# Side-chain replacements in a minibinder against a heme biosynthesis enzyme

The target is an enzyme of heme biosynthesis from a Flammeovirgaceae bacterium.

Target sequence: MNIKRVKKLQKLLEKNPLDPFLIYAMTLEFLGKNNEFCLASFRKLLNEFPDYLPTYYQAAKLFADCGYVKEARATYELGIKKTELSKEIKALEEIKNAFKNFELEHEN

Starting binder: QKLIELIEEIFDKYNIPEGILDILIELYEKNGGKLSSKKFQRAVFVLFYAISKGVSKEELKEEFIKIFKEA

All structures and outcomes described here are computed predictions, and none has been measured.

## 1. D22L/L24V/R42K/Y49H

In the starting binder, Asp22 and Arg42 form salt bridges with the target's Arg5 and Glu88. Leu24 rests on target Phe21, while Tyr49 lies against target Lys90 and Glu94 and hydrogen-bonds to Glu93. The mutant ranks far worse. No reliable binding arrangement emerges, so the contacts cannot show which replacement is responsible.

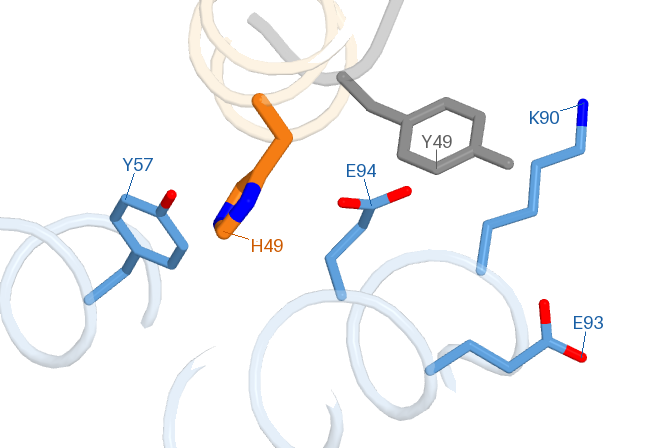
Y49H is shown with target Tyr57, Lys90, Glu93 and Glu94, with the old side chain gray, the new one orange and the target's residues blue. The close-ups each come from a single predicted structure, whose polar contacts are dashed; the description keeps to bonds found in a majority of the models.

## 2. D22E/Y28W/E29M/Y49N

Along with Asp22 and Tyr49, two other helix 2 residues change. Tyr28 hydrogen-bonds to target Asp19 and lies against Phe21 and Leu22; Glu29 pairs with target Lys8 and touches Leu12. The modelled interaction gets weaker. Glu22 bridges target Arg5 and Lys8, Trp28 keeps the tyrosine's partners, and Asn49 hydrogen-bonds to target Glu94. Met29, however, retains only target Leu12, and the lost charge pair may be part of the cost.

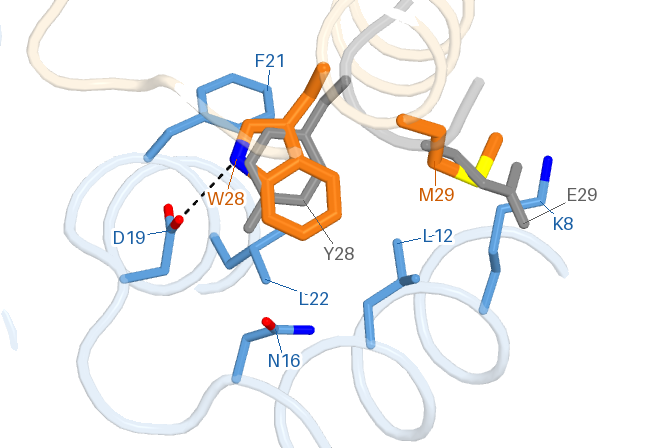
Y28W and E29M are shown with target Lys8, Leu12, Asp19, Phe21 and Leu22.

## 3. Y28H

Histidine puts a smaller, more polar ring in place of the tyrosine that spans target Asp19, Phe21 and Leu22. This ranks worse than the current lead, still the starting design. His28 keeps the hydrogen bond and both hydrophobic neighbors but fits less closely against Asp19, suggesting that ring size matters.

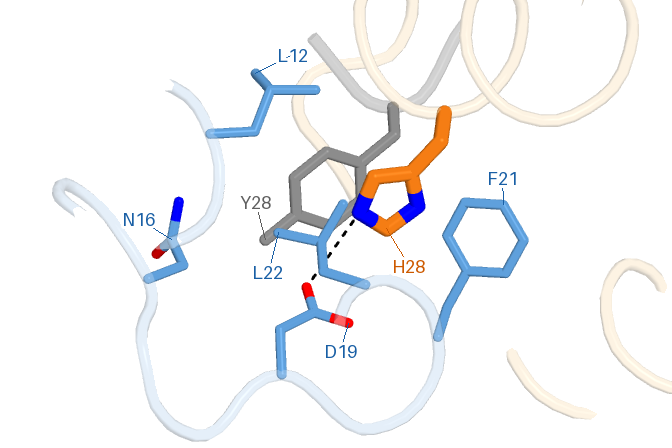
Y28H is shown with target Asp19, Phe21 and Leu22.

## 4. Y28Q

The same tyrosine, hydrogen-bonded to target Asp19, becomes a flexible glutamine. The replacement is computed to be unfavorable. Gln28 preserves that bond and touches target Phe21 but misses Leu22. A hydrogen bond apparently cannot make up for the ring's broad surface.

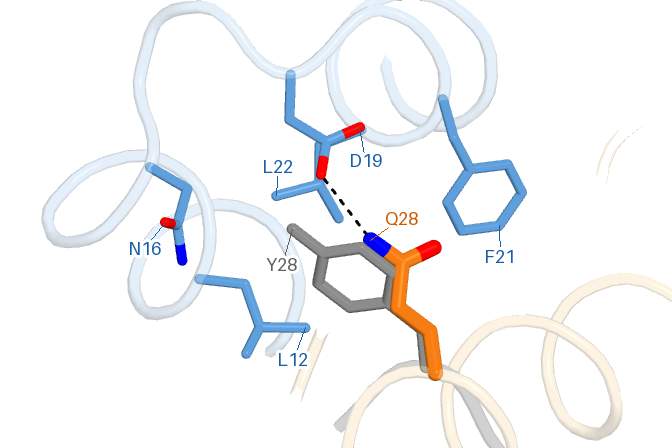
Y28Q is shown beside target Asp19, Phe21 and Leu22.

## 5. Y28F/R42Y/V44N/E63K

Besides Tyr28 and Arg42, this mutant alters Val44 in helix 3, which touches target Phe21 and Pro54, and Glu63 in helix 4, which pairs with target Lys90. The modelled interaction gets much weaker. Phe28 has no hydroxyl for target Asp19, Tyr42 cannot form a salt bridge with Glu88, and polar Asn44 loses Phe21. Lys63 brings a positive charge close to target Lys90. Any of these could contribute.

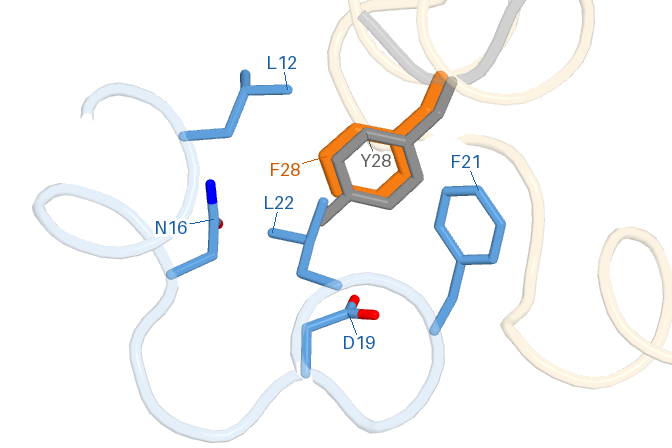
Y28F is shown with target Asp19, Phe21 and Leu22.

## 6. F40L

Phe40, in binder helix 3, leans against target Phe21. With leucine there, the design ranks about the same, and the current lead stays. Leu40 keeps the contact, so nonpolar bulk seems sufficient without an aromatic ring.

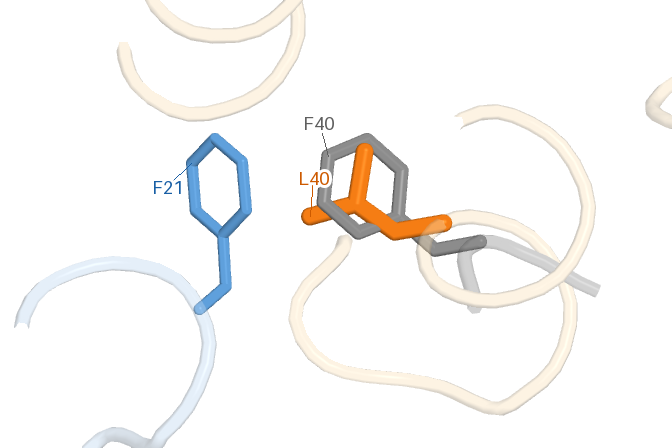
F40L is shown next to target Phe21.

## 7. L24R/E29A/Q41R/Y49F

Leu24, Glu29 and Tyr49, which meet target Phe21, Lys8 and Glu94 respectively, change together with Gln41. That helix 3 glutamine lies along target Tyr52, Leu53 and Pro54 and hydrogen-bonds to the Leu53 backbone. The combination is computed to be highly unfavorable, and the binder cannot be placed with confidence. Putting arginines against largely nonpolar surfaces is one possible cause.

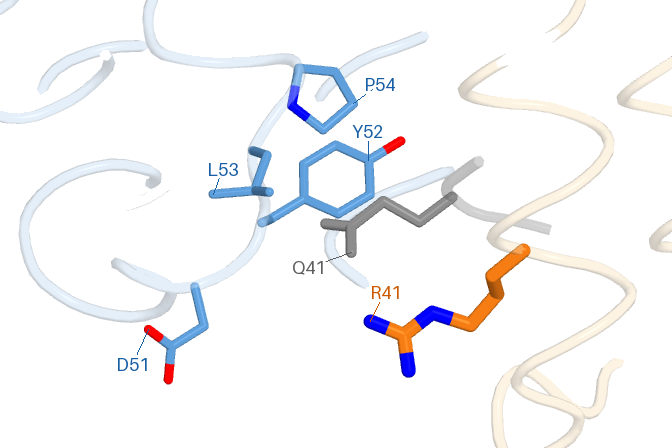
Q41R is shown with target Asp51, Tyr52, Leu53 and Pro54.

## 8. E29W

Tryptophan replaces the glutamate that pairs with target Lys8 and touches Leu12. The mutant ranks worse. Like methionine earlier, Trp29 keeps only Leu12, so extra hydrophobic surface does not appear to repay the lost salt bridge.

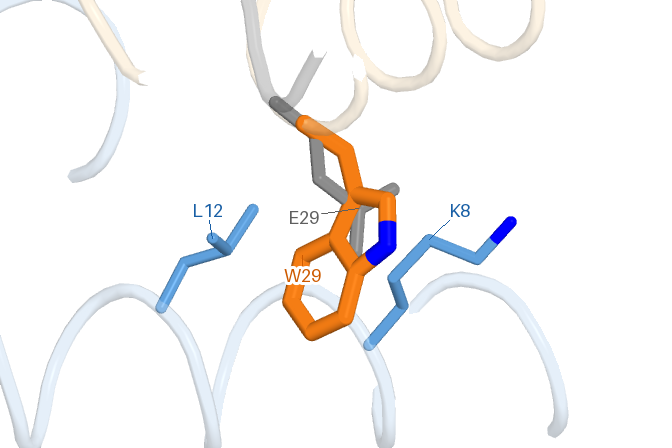
E29W is shown with target Lys8 and Leu12.

## 9. D22V

Here the aspartate paired with target Arg5 alone becomes valine. The modelled interaction weakens. Val22 touches the arginine but cannot balance its charge, the likeliest reason for the decline. Binder Leu21 also loses Arg5, although Ser52 gains a hydrogen bond to target Glu94.

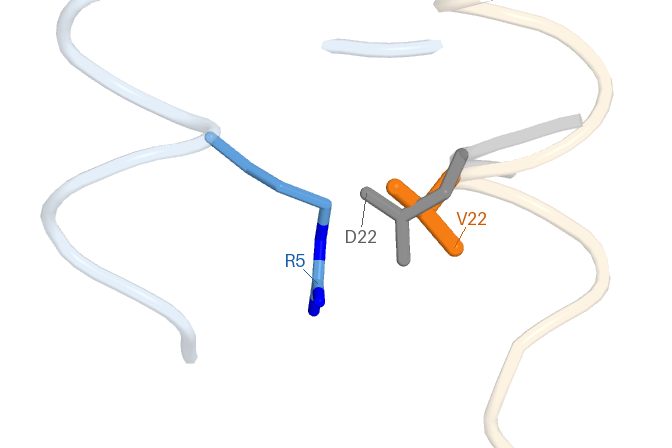
D22V is shown beside target Arg5.

## 10. F48R

Phe48, in helix 3, contacts target Leu28. Replacing it with arginine is computed to be roughly neutral, and the starting design remains the current lead. Arg48 leaves Leu28 for target Tyr57 and a salt bridge with Glu94, plausibly an even trade.

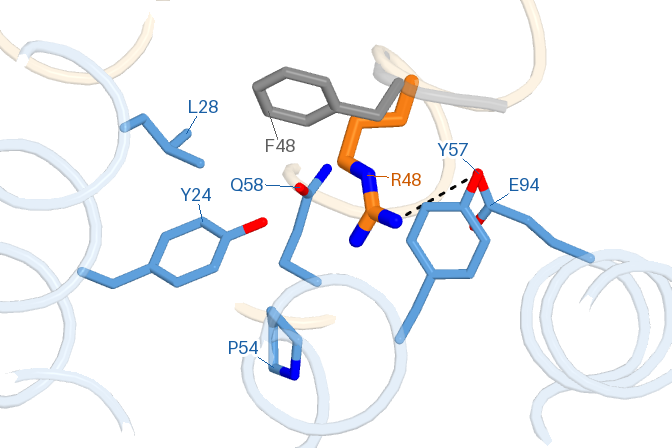
F48R is shown with target Leu28, Tyr57 and Glu94.

## 11. Y28S

Serine keeps a hydroxyl but removes the ring that lies across target Asp19, Phe21 and Leu22. The design ranks worse. Ser28 makes no lasting contact with the target, presumably because it is too short to reach.

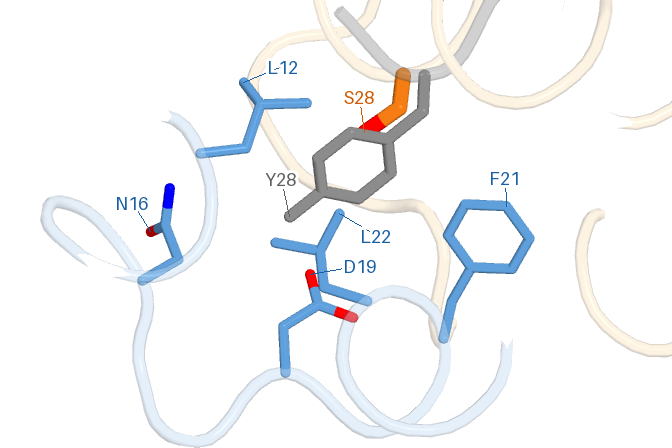
Y28S is shown with target Asp19, Phe21 and Leu22.

## 12. Q41S/F45N/F48M/S52D

These replacements all lie in helix 3. Gln41 runs along target Tyr52 to Pro54, Phe45 covers target Leu53, Pro54 and Ala91, Phe48 meets target Leu28, and Ser52 has no stable partner. The modelled interaction gets stronger, and the mutant becomes the current lead.

Ser41 retains target Tyr52, Asn45 retains Pro54 and Met48 retains Leu28. Asp52 now rests against target Tyr57 and hydrogen-bonds to it. Binder Tyr49 reaches target Ile95 and binder Lys53 pairs with Glu94, though Arg42 loses its salt bridge. Trimming the helix may let its far end settle against the target, but no single replacement can be credited.

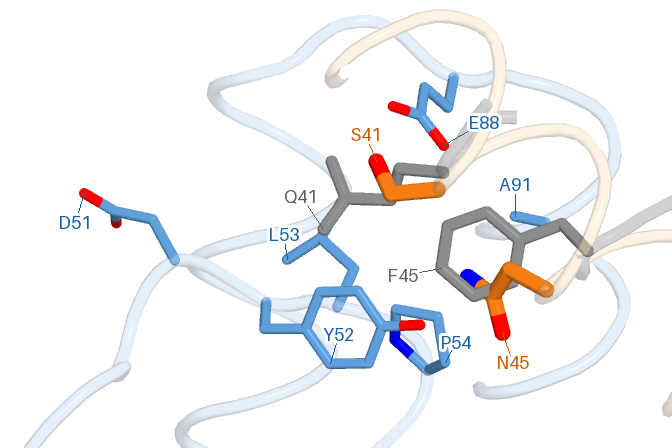
F45N and Q41S are shown with target Tyr52, Leu53, Pro54 and Ala91.

## 13. L24A/S41M/V44F/N45H

In the current lead, Leu24 touches target Phe21, Ser41 touches Tyr52, Asn45 touches Pro54, and Val44 sits among target Phe21, Tyr24 and Pro54. The mutant ranks far worse. Ala24 and His45 keep their partners, but Met41 only grazes target Tyr52 and Phe44 retains just Phe21. Binder Tyr49 loses target Tyr57 and Ile95, hinting that the added bulk displaces helix 3.

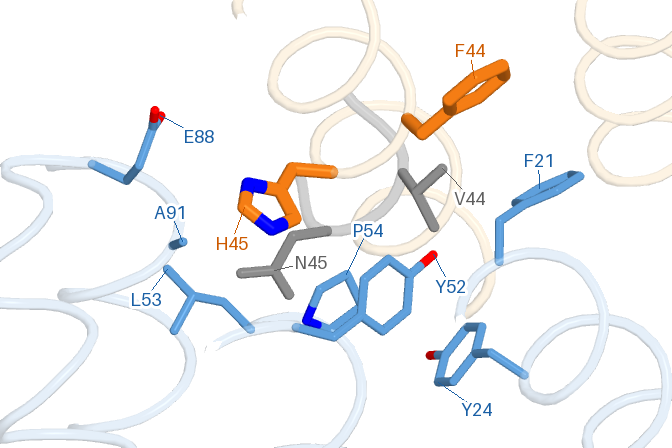
V44F and N45H are shown with target Phe21, Tyr24, Leu53 and Pro54.

## 14. N31G

Asn31, in binder helix 2, has no persistent contact with the target. Its replacement by glycine is computed to be favorable and is carried forward into the current lead. Gly31 makes no contact either, and binder Ile25 loses target Phe21, so the contacts do not explain the gain. Glycine's backbone freedom might help the helix end.

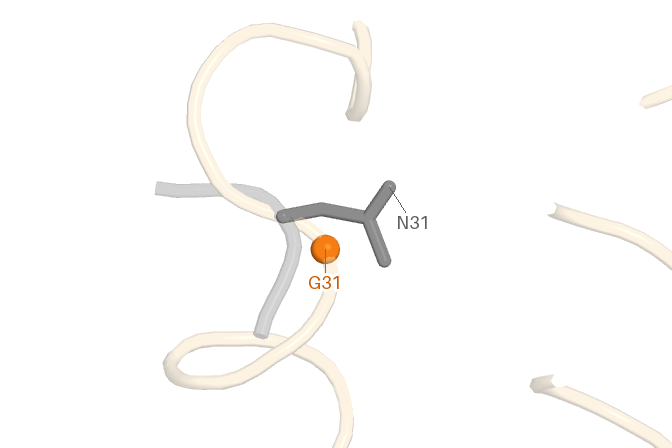
N31G is shown with no target residue close enough to be drawn.

## 15. Y49T

Tyr49, in helix 3, now lies against target Tyr57, Glu94 and Ile95. With threonine, the modelled interaction gets weaker. Thr49 keeps Tyr57 and Glu94 but falls short of Ile95. That lost hydrophobic contact probably outweighs a new one between binder Met48 and target Tyr24.

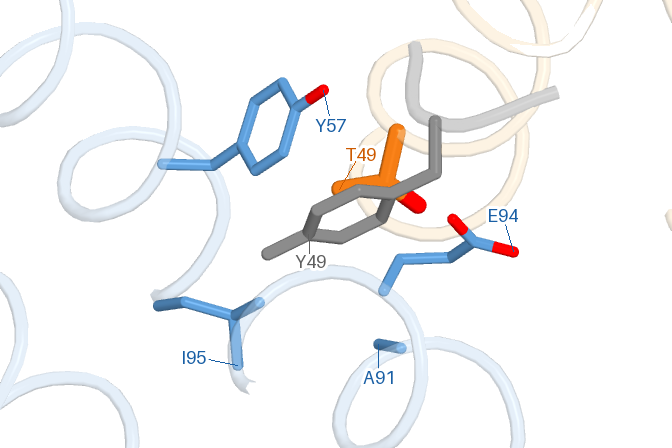
Y49T is shown with target Tyr57, Glu94 and Ile95.

## 16. Y49G

Glycine removes the side chain that spans target Tyr57, Glu94 and Ile95 altogether. The result ranks worse. Gly49 merely brushes Glu94, and binder Asp52 loses its close fit with target Tyr57 and a salt bridge to Lys61. The tyrosine may both fill space and steady its neighbors.

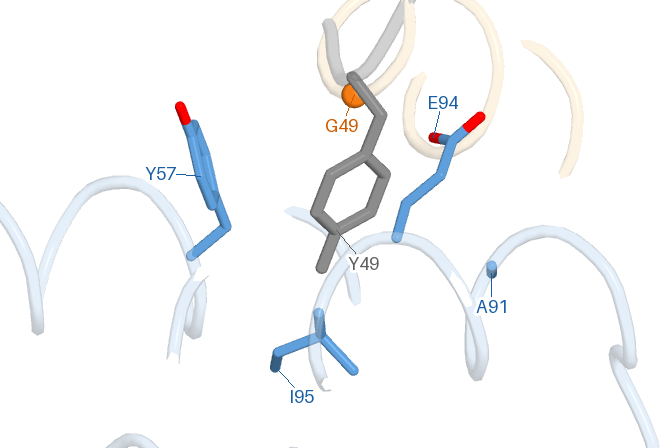
Y49G is shown beside target Tyr57, Glu94 and Ile95.

## 17. L21I/F40Q/R42L/N45Q

Leu21, in helix 2, nestles among target Arg5, Ala25, Leu28 and Glu29. Phe40 touches target Phe21, Arg42 touches Glu88, and Asn45 meets Leu53 and Pro54. The combination is computed to be strongly unfavorable.

Ile21 loses target Ala25 and Glu29, Gln40 scarcely reaches Phe21, and Leu42 stays against Glu88. Gln45 adds target Ala91 and a hydrogen bond to Glu88. However, binder Tyr49 loses target Tyr57 and Ile95, and binder Asp52 gives up Lys61 and nears the like-charged Glu94. Helix 3 seems to shift, sacrificing more than it gains.

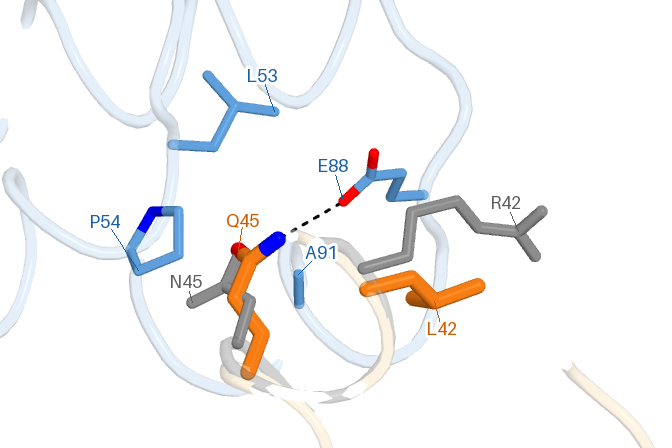
N45Q and R42L are shown with target Leu53, Pro54, Glu88 and Ala91.

## The final design and what the target favors

The best design is mutant 14, carrying N31G/Q41S/F45N/F48M/S52D. It ranks far better than the start, and its interface is predicted with confidence.

Final binder: QKLIELIEEIFDKYNIPEGILDILIELYEKGGGKLSSKKFSRAVNVLMYAIDKGVSKEELKEEFIKIFKEA

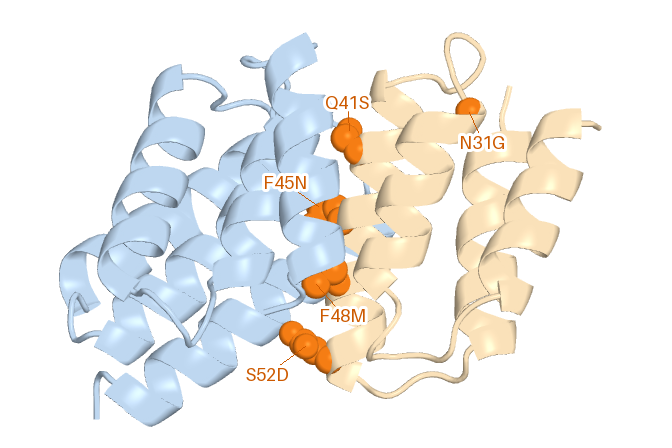
The final complex is shown with the target pale blue, the binder pale orange and the side chains that differ from the start as orange spheres.

On binder helix 2, the predictions favor acidic residues at 22 and 29, facing target Arg5 and Lys8. They also favor tyrosine at 28, which combines a broad ring with a hydrogen bond to target Asp19. Leu21, Leu24 and Ile25 supply the surrounding nonpolar surface, though none is tested alone. Away from the interface, glycine is preferred at 31.

On helix 3, position 40 accepts phenylalanine or leucine against target Phe21, position 48 tolerates varied chemistry, and position 49 favors a large side chain such as tyrosine, reaching target Ile95. Ser41, Asn45, Met48 and Asp52 are favored as a set, with the aspartate meeting target Tyr57 and Lys61. Binder Lys53 and Glu63 complement target Glu94 and Lys90.

The predictions argue against hydrophobic replacements at binder positions 22 and 29 and against shrinking 28 or 49. Less certainly, since the evidence comes from combined replacements, they disfavor bulk or polarity at 44 and a positive charge at 63.